# Editing a nanobody against a death-on-curing family toxin

The target was a type II toxin-antitoxin system death-on-curing family toxin from unclassified Candidatus Dependentiae.

Target sequence: MTKSIKFLQAKEILEIHKNIIETYGGALGIRSNHLFLSAIAQPEFKIQNKYVHKNIYLMTAAYLFHLIKNHPFVDGNKRTSVASALLFLTINKTKINITEKQLTELSLKTATTKITKEKIAAILKK

Starting nanobody sequence: QVQLQESGGGLVQAGGSLTLSCAVSGLTDSNYITGWFRQAPGKEREFVAAISWSTGSTYYTDSVKGRFTISRDNAKNTVFLQMNSLKPEDTAVYYCAASEYGFPALVRKLKFYQYWGQGTQVTVSS

Predicted structure:
């Protein structure tokens, strides 16, 4: 049975960012609104009515990757990307085999290397 | 499969105490979080308290701090909510919930929790 994929709303991710800053510290705020909106549009992006990111793991990787690479917040970009990825997985009832600690480590690798979304998705799926 | 079953609800006088229990089955990883939410008539479900199984860290909404204590019994796979100094505004259906992810910034978010119990009624008379 095919079910529709639930994507995160901009408001939800901004709430996550606020909670991240309140929990871990740092400066609250958006550095670039257009980079934020661009990043969160990627997971649901379609060409010819087909998702460019062809499965849940690639869509999760897109949240992680684009929020990190676009760096739309003043602080907390890595943590916000991890939290967004986890919430996306949760609302779509998808379990991953790596821990949230390993996902945090993956976010650092995403920020500091040229790892691809395909490689991120493969790690999430293993 | 994960199952949560609440018990311990009932009618109690203002100023009284009550202990809620949540039996958790089907979660084998120690990285999960168990939380309590409540829903008063005509209101949205709201966060009450949560506990991390791996770290033992606890989280409370402001209105219950100092009155409610969340704890766990590892041997029985059971989470408890000790409610002291109860007030009429504590009247609600209390739901046990669980998330497979141990991410502190998300513990207050309803959508973070994948598994839910059926709820138990707590009524505090004035």
């Amino acid at each position: 049975m095919t079910k529709s994929i639930k994507f995160l709303q901009a408001k939800e991710i901004l709430e996550i960012h606020k909670n991240i800053i309140e929990t871990y510290g740092g400066a609250l705020g958006i550095r670039s609104n257009h980079l934020f909106l661009s990043a969160i549009a990627q997971p649901e992006f379609k060409i010819q009515n087909k998702y460019v990111h062809k499965n849940i793991y690639l869509m999760t990787a897109a949240y992680l990757f684009h929020l990190i690479k676009n760096h739309p917040f003043v602080d907390g970009n890595k943590r916000t990307s991890v939290a967004s990825a986890l919430l996306f997985l949760t609302i779509n009832k998808t379990k991953i085999n790596i821990t949230e600690k390993q996902l945090t480590e993956l976010s650092l690798k995403t920020a500091t290397t040229k790892i691809t979304k395909e490689k991120i998705a493969a790690i999430l799926k293993k | 499969q994960v199952q949560l079953q609440e018990s311990g609800g009932g009618l109690v006088q203002a100023g009284g105490s009550l202990t809620l229990s949540c039996a958790v089955s089907g979660l084998t990883d120690s990285n999960y979080i168990t939380g309590w939410f409540r829903q008063a008539p005509g209101k949205e479900r709201e966060f009450v308290a949560a506990i991390s199984w791996s770290t033992g860290s606890t989280y409370y909404t402001d209105s219950v701090k100092g009155r409610f204590t969340i704890s766990r019994d590892n041997a029985k796979n059971t989470v408890f909510l000790q409610m002291n100094s109860l007030k009429p505004e504590d009247t609600a259906v209390y739901y046990c919930a669980a998330s497979e992810y141990g991410f502190p910034a998300l513990v207050r978010k309803l959508k973070f929790y994948q598994y839910w119990g059926q709820g138990t009624q707590v009524t505090v008379s004035s």

All structures and outcomes here were computed, and none was measured in a laboratory.

Mutant 1. With Y101N, G102T and Y113G in the binder's CDR3 loop, predicted affinity fell sharply. Y101 had rested on target L86 and hydrogen-bonded to the backbone of target T94, while the other two residues only grazed the surface. Losing the Y101 ring may have mattered, but the mutant could not be placed reliably, leaving the cause uncertain.

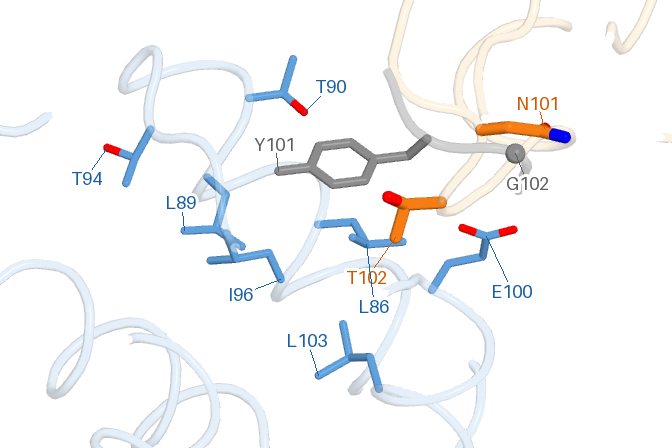
Y101N and G102T overlaid on the earlier pose near target L86, T94 and E100, with old side chains gray, new ones orange and target residues blue. Only one of the repeated predictions is pictured each time, with dashes for its possible hydrogen bonds; a bond that most other predictions lack is treated as absent in the text.

Mutant 2. When A105P was introduced, the computed verdict on binding was little change. Alanine had lain against target N19 and I20, whereas proline met I20, T23 and Y24, and binder K109 lost contact with target I16. The starting design remained the current lead.

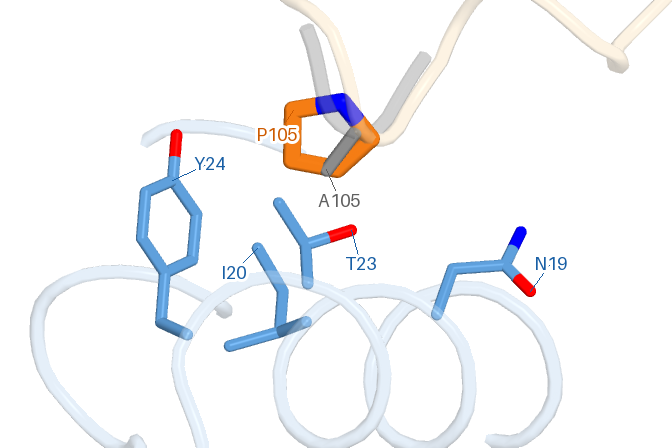
A105P beside target N19, I20, T23 and Y24.

Mutant 3. L106Y, K111V and Y113K seemed to diminish modelled affinity greatly. Binder L106 had nestled against target I16 and A83, and K111 had formed a salt bridge with target E12. No dependable pose emerged, so crowding by tyrosine and loss of the charge pair were only possible explanations.

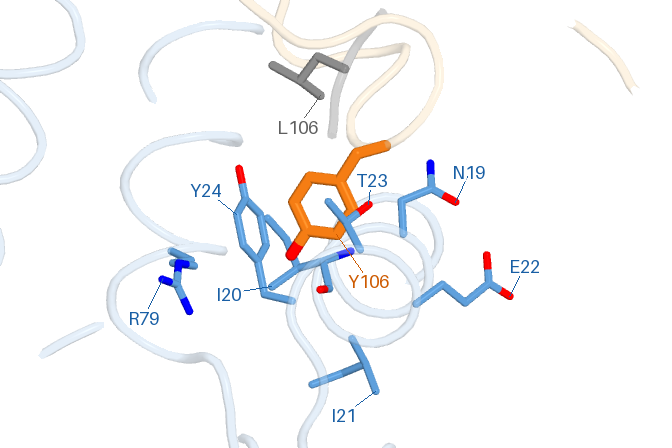
L106Y overlaid on the earlier pose near target N19, I20, Y24 and R79.

Mutant 4. With F112Y, the binder's predicted hold loosened. Either ring only brushed target L87 and T90, but binder F103 left target I20 for target E100, and binder K109 lost target I16. The added hydroxyl may have acted indirectly, by shifting the loop.

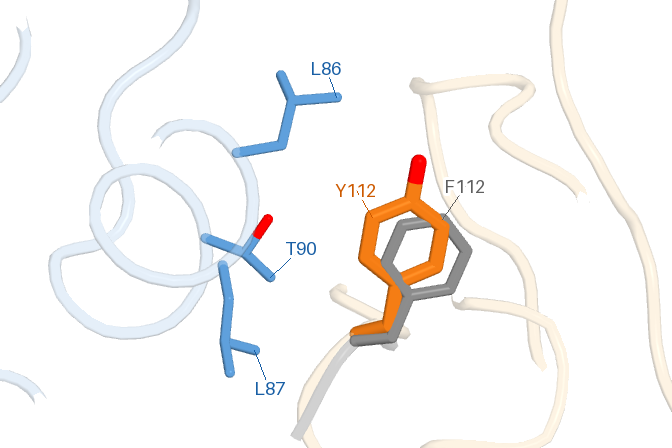
F112Y beside target L86, L87 and T90.

Mutant 5. F103N brought a predicted affinity gain and became the current lead. Phenylalanine had touched target I20, V82, A83 and L86, of which asparagine kept A83 and L86. Binder A105 gained a backbone hydrogen bond to target N19, suggesting that a better-seated loop outweighed the lost packing.

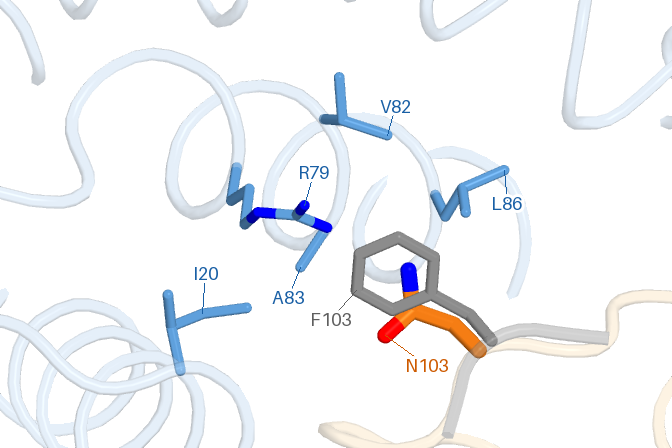
F103N among target I20, V82, A83 and L86.

Mutant 6. With K109R, predicted affinity stayed about where it was, and the edit was not kept. Arginine preserved the positive charge and the salt bridge to target E15. It gave up lysine's packing against target I16 and L87 at no evident cost.

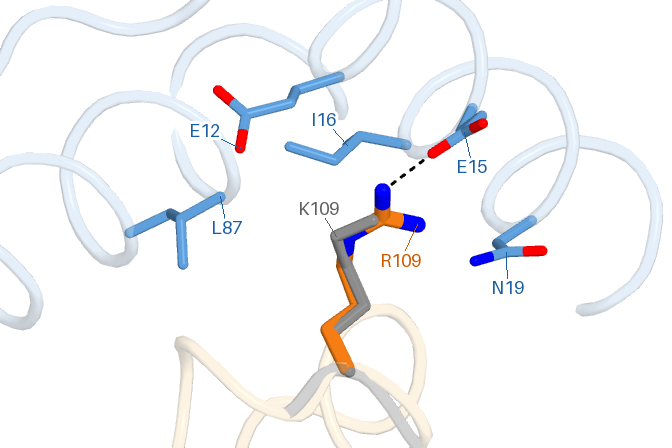
K109R near target E15, I16 and L87.

Mutant 7. For A105F, the computed verdict was impaired binding. The ring reached target I20, T23, Y24 and R79, but backbone hydrogen bonds from binder A105 to target N19 and from binder G102 to target E100 disappeared. The bulk probably displaced the loop's backbone.

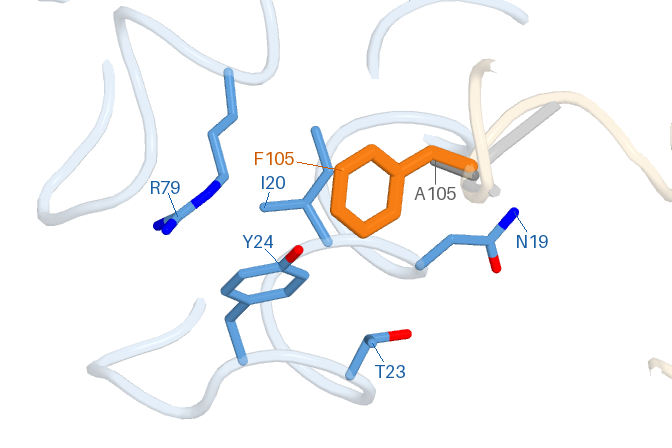
A105F among target N19, I20, T23, Y24 and R79.

Mutant 8. S99W, G102S and L106I appeared to weaken predicted affinity severely. Tryptophan made new contacts with target L86 and T90, but serine lacked glycine's backbone bond to target E100. Leucine had lain against target I16, A83 and L87, whereas isoleucine, which branches closer to the backbone, merely skimmed N19. No single edit could be blamed.

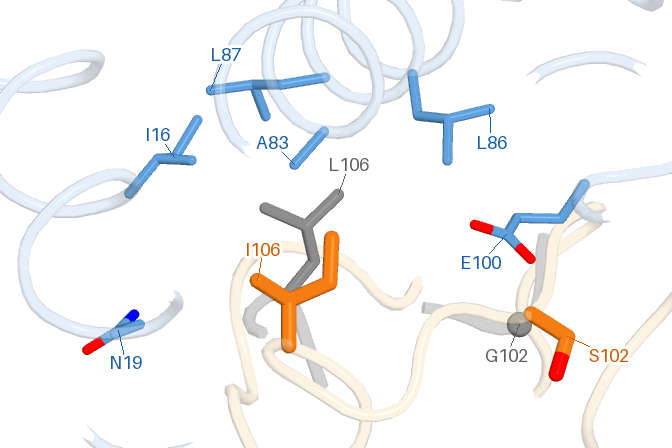
L106I and G102S near target I16, A83, L87 and E100.

Mutant 9. With K109N, the modelled hold tightened, making this the current lead. Lysine's salt bridge to target E15 and packing against I16 and L87 gave way to a glancing contact with L87. Meanwhile, binder N103 gained a backbone hydrogen bond to target E100. The shorter, neutral side chain may have freed the loop to settle toward that glutamate.

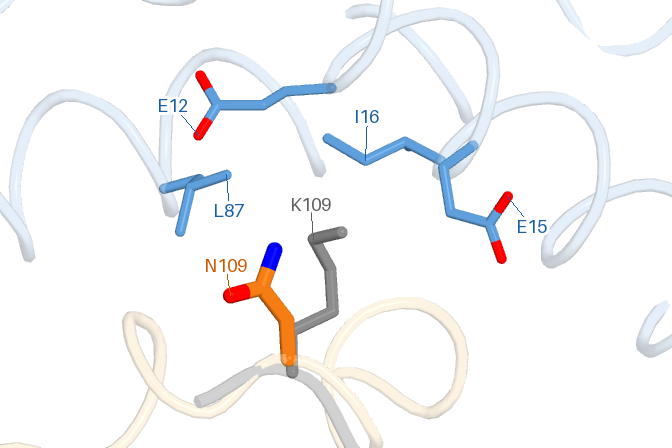
K109N near target E15, I16 and L87.

Mutant 10. K111R gave roughly equal predicted affinity and left the current lead in place. Like lysine, arginine paired with target E12 and leaned on I91, consistent with either long, positive side chain suiting this spot.

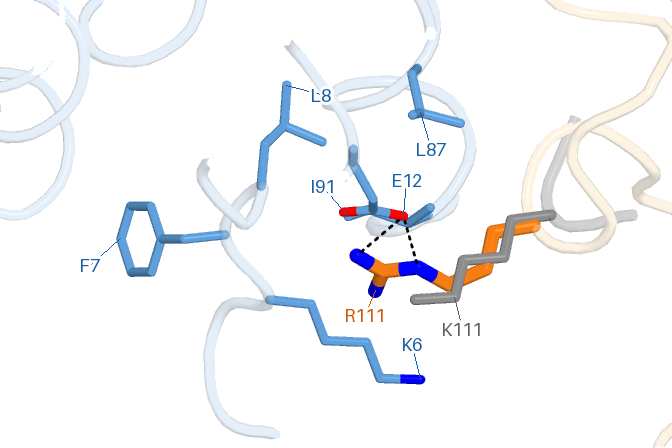
K111R beside target E12 and I91.

Mutant 11. With N103Y, P104S and K111R, predicted affinity rose, and all three entered the current lead. Tyrosine kept asparagine's packing against target L86 and E100 but not its hydrogen bonds. Proline had hardly reached target T23 and Y24, whereas serine, which offers a backbone NH and a hydroxyl, bonded to target E100 through both backbone and side chain. Binder A105 switched its backbone bond from target N19 to that glutamate, while binder G102 lost its own. Since K111R alone had been neutral, the gain probably involved the other two edits, whose effects could not be separated.

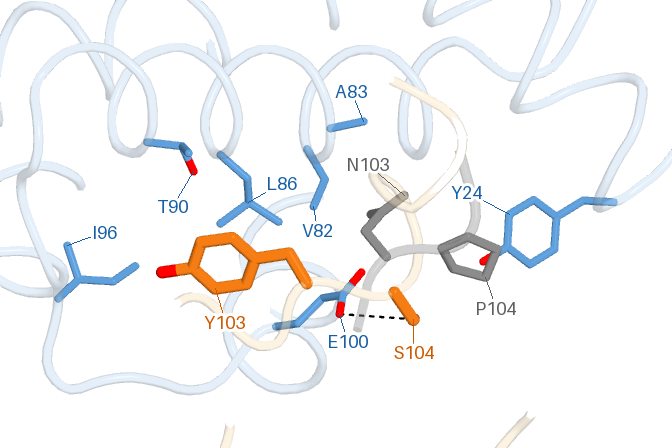
N103Y and P104S near target Y24, L86 and E100.

Mutant 12. When E100D, A105P and R108G were introduced into the binder, the verdict was a large predicted impairment. The shorter aspartate touched target K95 without the former salt bridge, and proline traded the backbone bond to target E100 for contact with I20 and Y24. Glycine lost arginine's packing against target N19 and hydrogen bond to T23. Any of these losses could have contributed.

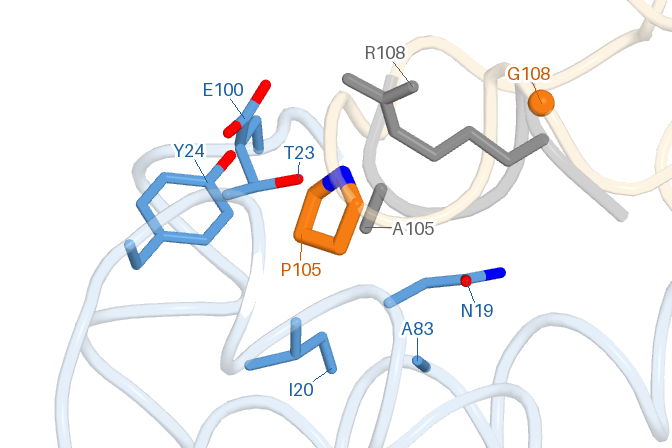
A105P and R108G near target N19, I20, T23, Y24 and E100.

Mutant 13. Binder edits E100D, A105P and V107A seemed to diminish computed affinity. Position 107 made no lasting target contact before or after, and aspartate let go of target K95. Proline again lay against target I20 and Y24, while binder positions 104 and 105 lost their bonds to target E100.

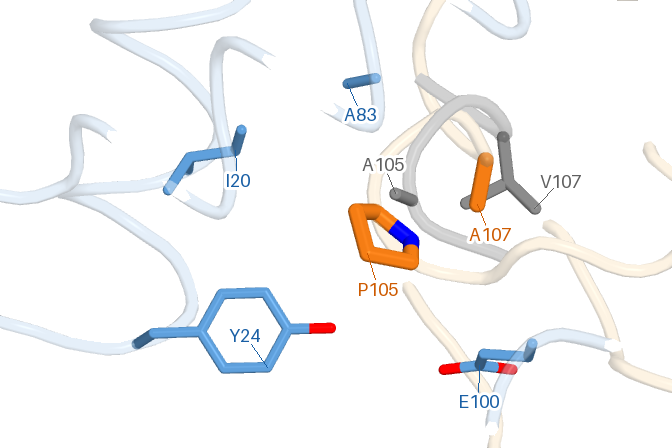
A105P and V107A with target I20, Y24 and E100.

Mutant 14. With E100D, G102S and A105P, the binder's predicted hold loosened greatly. Position 102 stayed marginal, but the salt bridge to target K95 and alanine's bond to target E100 vanished, and binder R108 left target N19 and T23. Added contacts from binder Y101 evidently did not compensate.

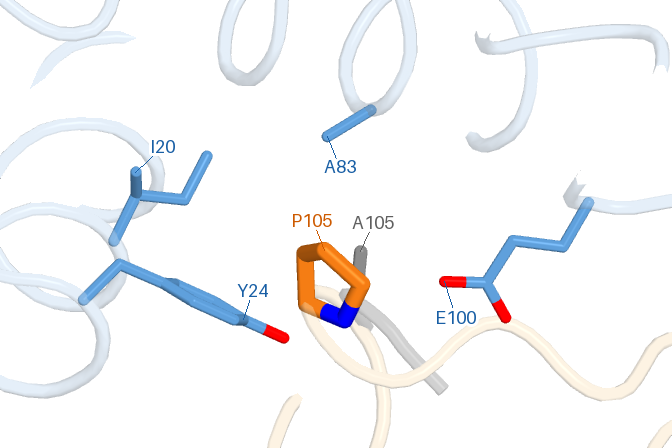
A105P near target I20, Y24, A83 and E100.

Mutant 15. A105P alone produced a large predicted affinity loss. Proline met target I20 and Y24, but binder positions 104 and 105 no longer bonded to target E100. Proline has no backbone NH to donate, which plausibly explained why an edit tolerated in mutant 2 became costly once A105 was bonded to that glutamate.

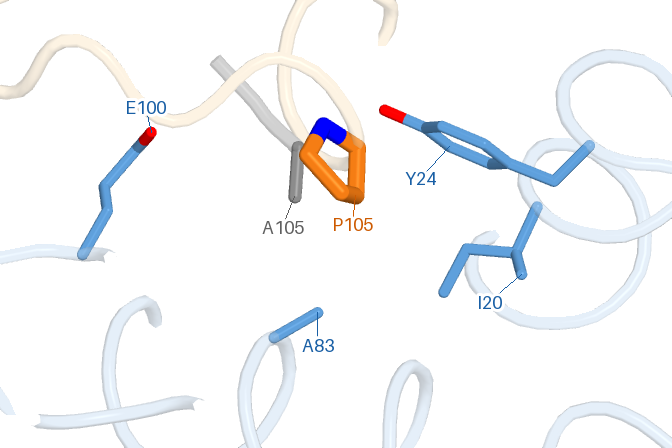
A105P with target I20, Y24, A83 and E100.

Mutant 16. With Y101F, Y103F and R108P, modelled affinity fell steeply. Both rings kept their packing partners without their hydroxyls. Proline still touched target N19 but lost arginine's bond to T23, and binder S104 lost its side-chain bond to target E100. Proline may have distorted the loop, although its effect was not isolated.

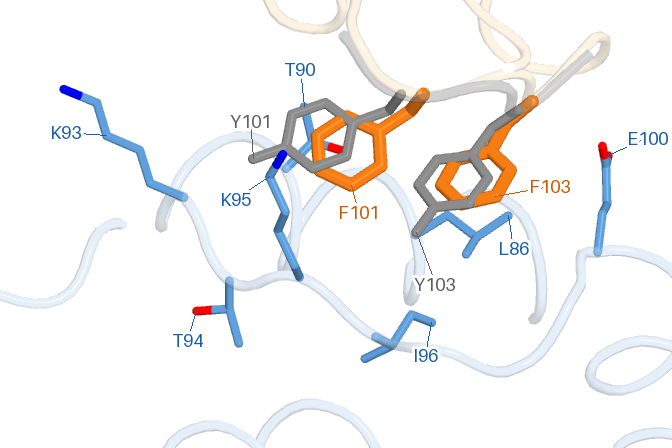
Y101F and Y103F near target L86, T90, K95 and E100.

Mutant 17. For binder edits E100D, Y101F and G102P, the computed verdict was essentially no change, so the current lead stood. Aspartate replaced the salt bridge to target K95 with a backbone hydrogen bond, and position 102 remained peripheral. Phenylalanine kept target T90 and K95 and added K93 and T94, perhaps offsetting the lost charge pair.

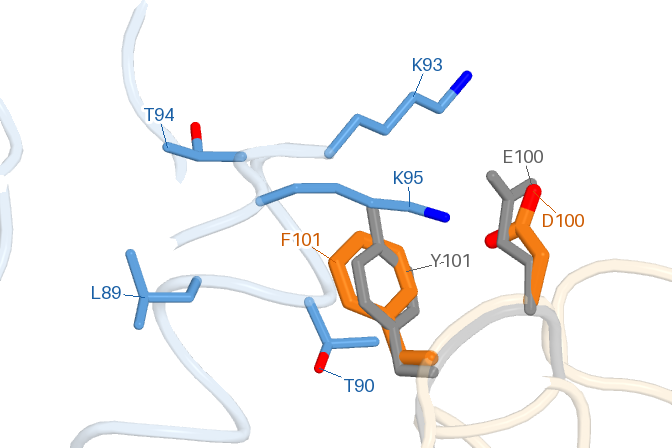
Binder Y101F and E100D near target T90, K93, T94 and K95.

The best design overall was mutant 11, predicted to bind far better than the start. Relative to the starting nanobody, it carried F103Y (by way of asparagine), P104S, K109N and K111R, all in CDR3.

Final sequence: QVQLQESGGGLVQAGGSLTLSCAVSGLTDSNYITGWFRQAPGKEREFVAAISWSTGSTYYTDSVKGRFTISRDNAKNTVFLQMNSLKPEDTAVYYCAASEYGYSALVRNLRFYQYWGQGTQVTVSS

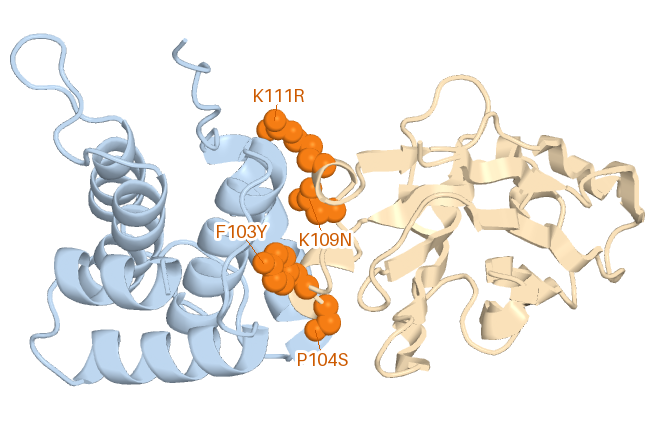
The final complex, with the target pale blue, the binder pale orange and side chains that differ from the start as orange spheres.

Against this target, the predictions favored a CDR3 loop that offered hydrogen bonds to target E100, with serine at 104 and a small residue with a free backbone NH at 105. Around these they favored aromatic rings at 101, against target T90 and K95, and at 103, against target L86 and E100, plus leucine at 106 on the hydrophobic patch of target A83, L86 and L87. Binder R108 engaged target N19 and T23, and lysine or arginine at 111 paired with target E12. Short, neutral asparagine was preferred at 109, while the salt bridge from binder E100 to target K95 appeared replaceable in one combination.

The predictions argued against phenylalanine at binder position 105, tyrosine at 112 and, above all, proline at 105 once its backbone bonded to target E100. Replacing binder L106 or R108 also looked risky, though those edits were tested only alongside others.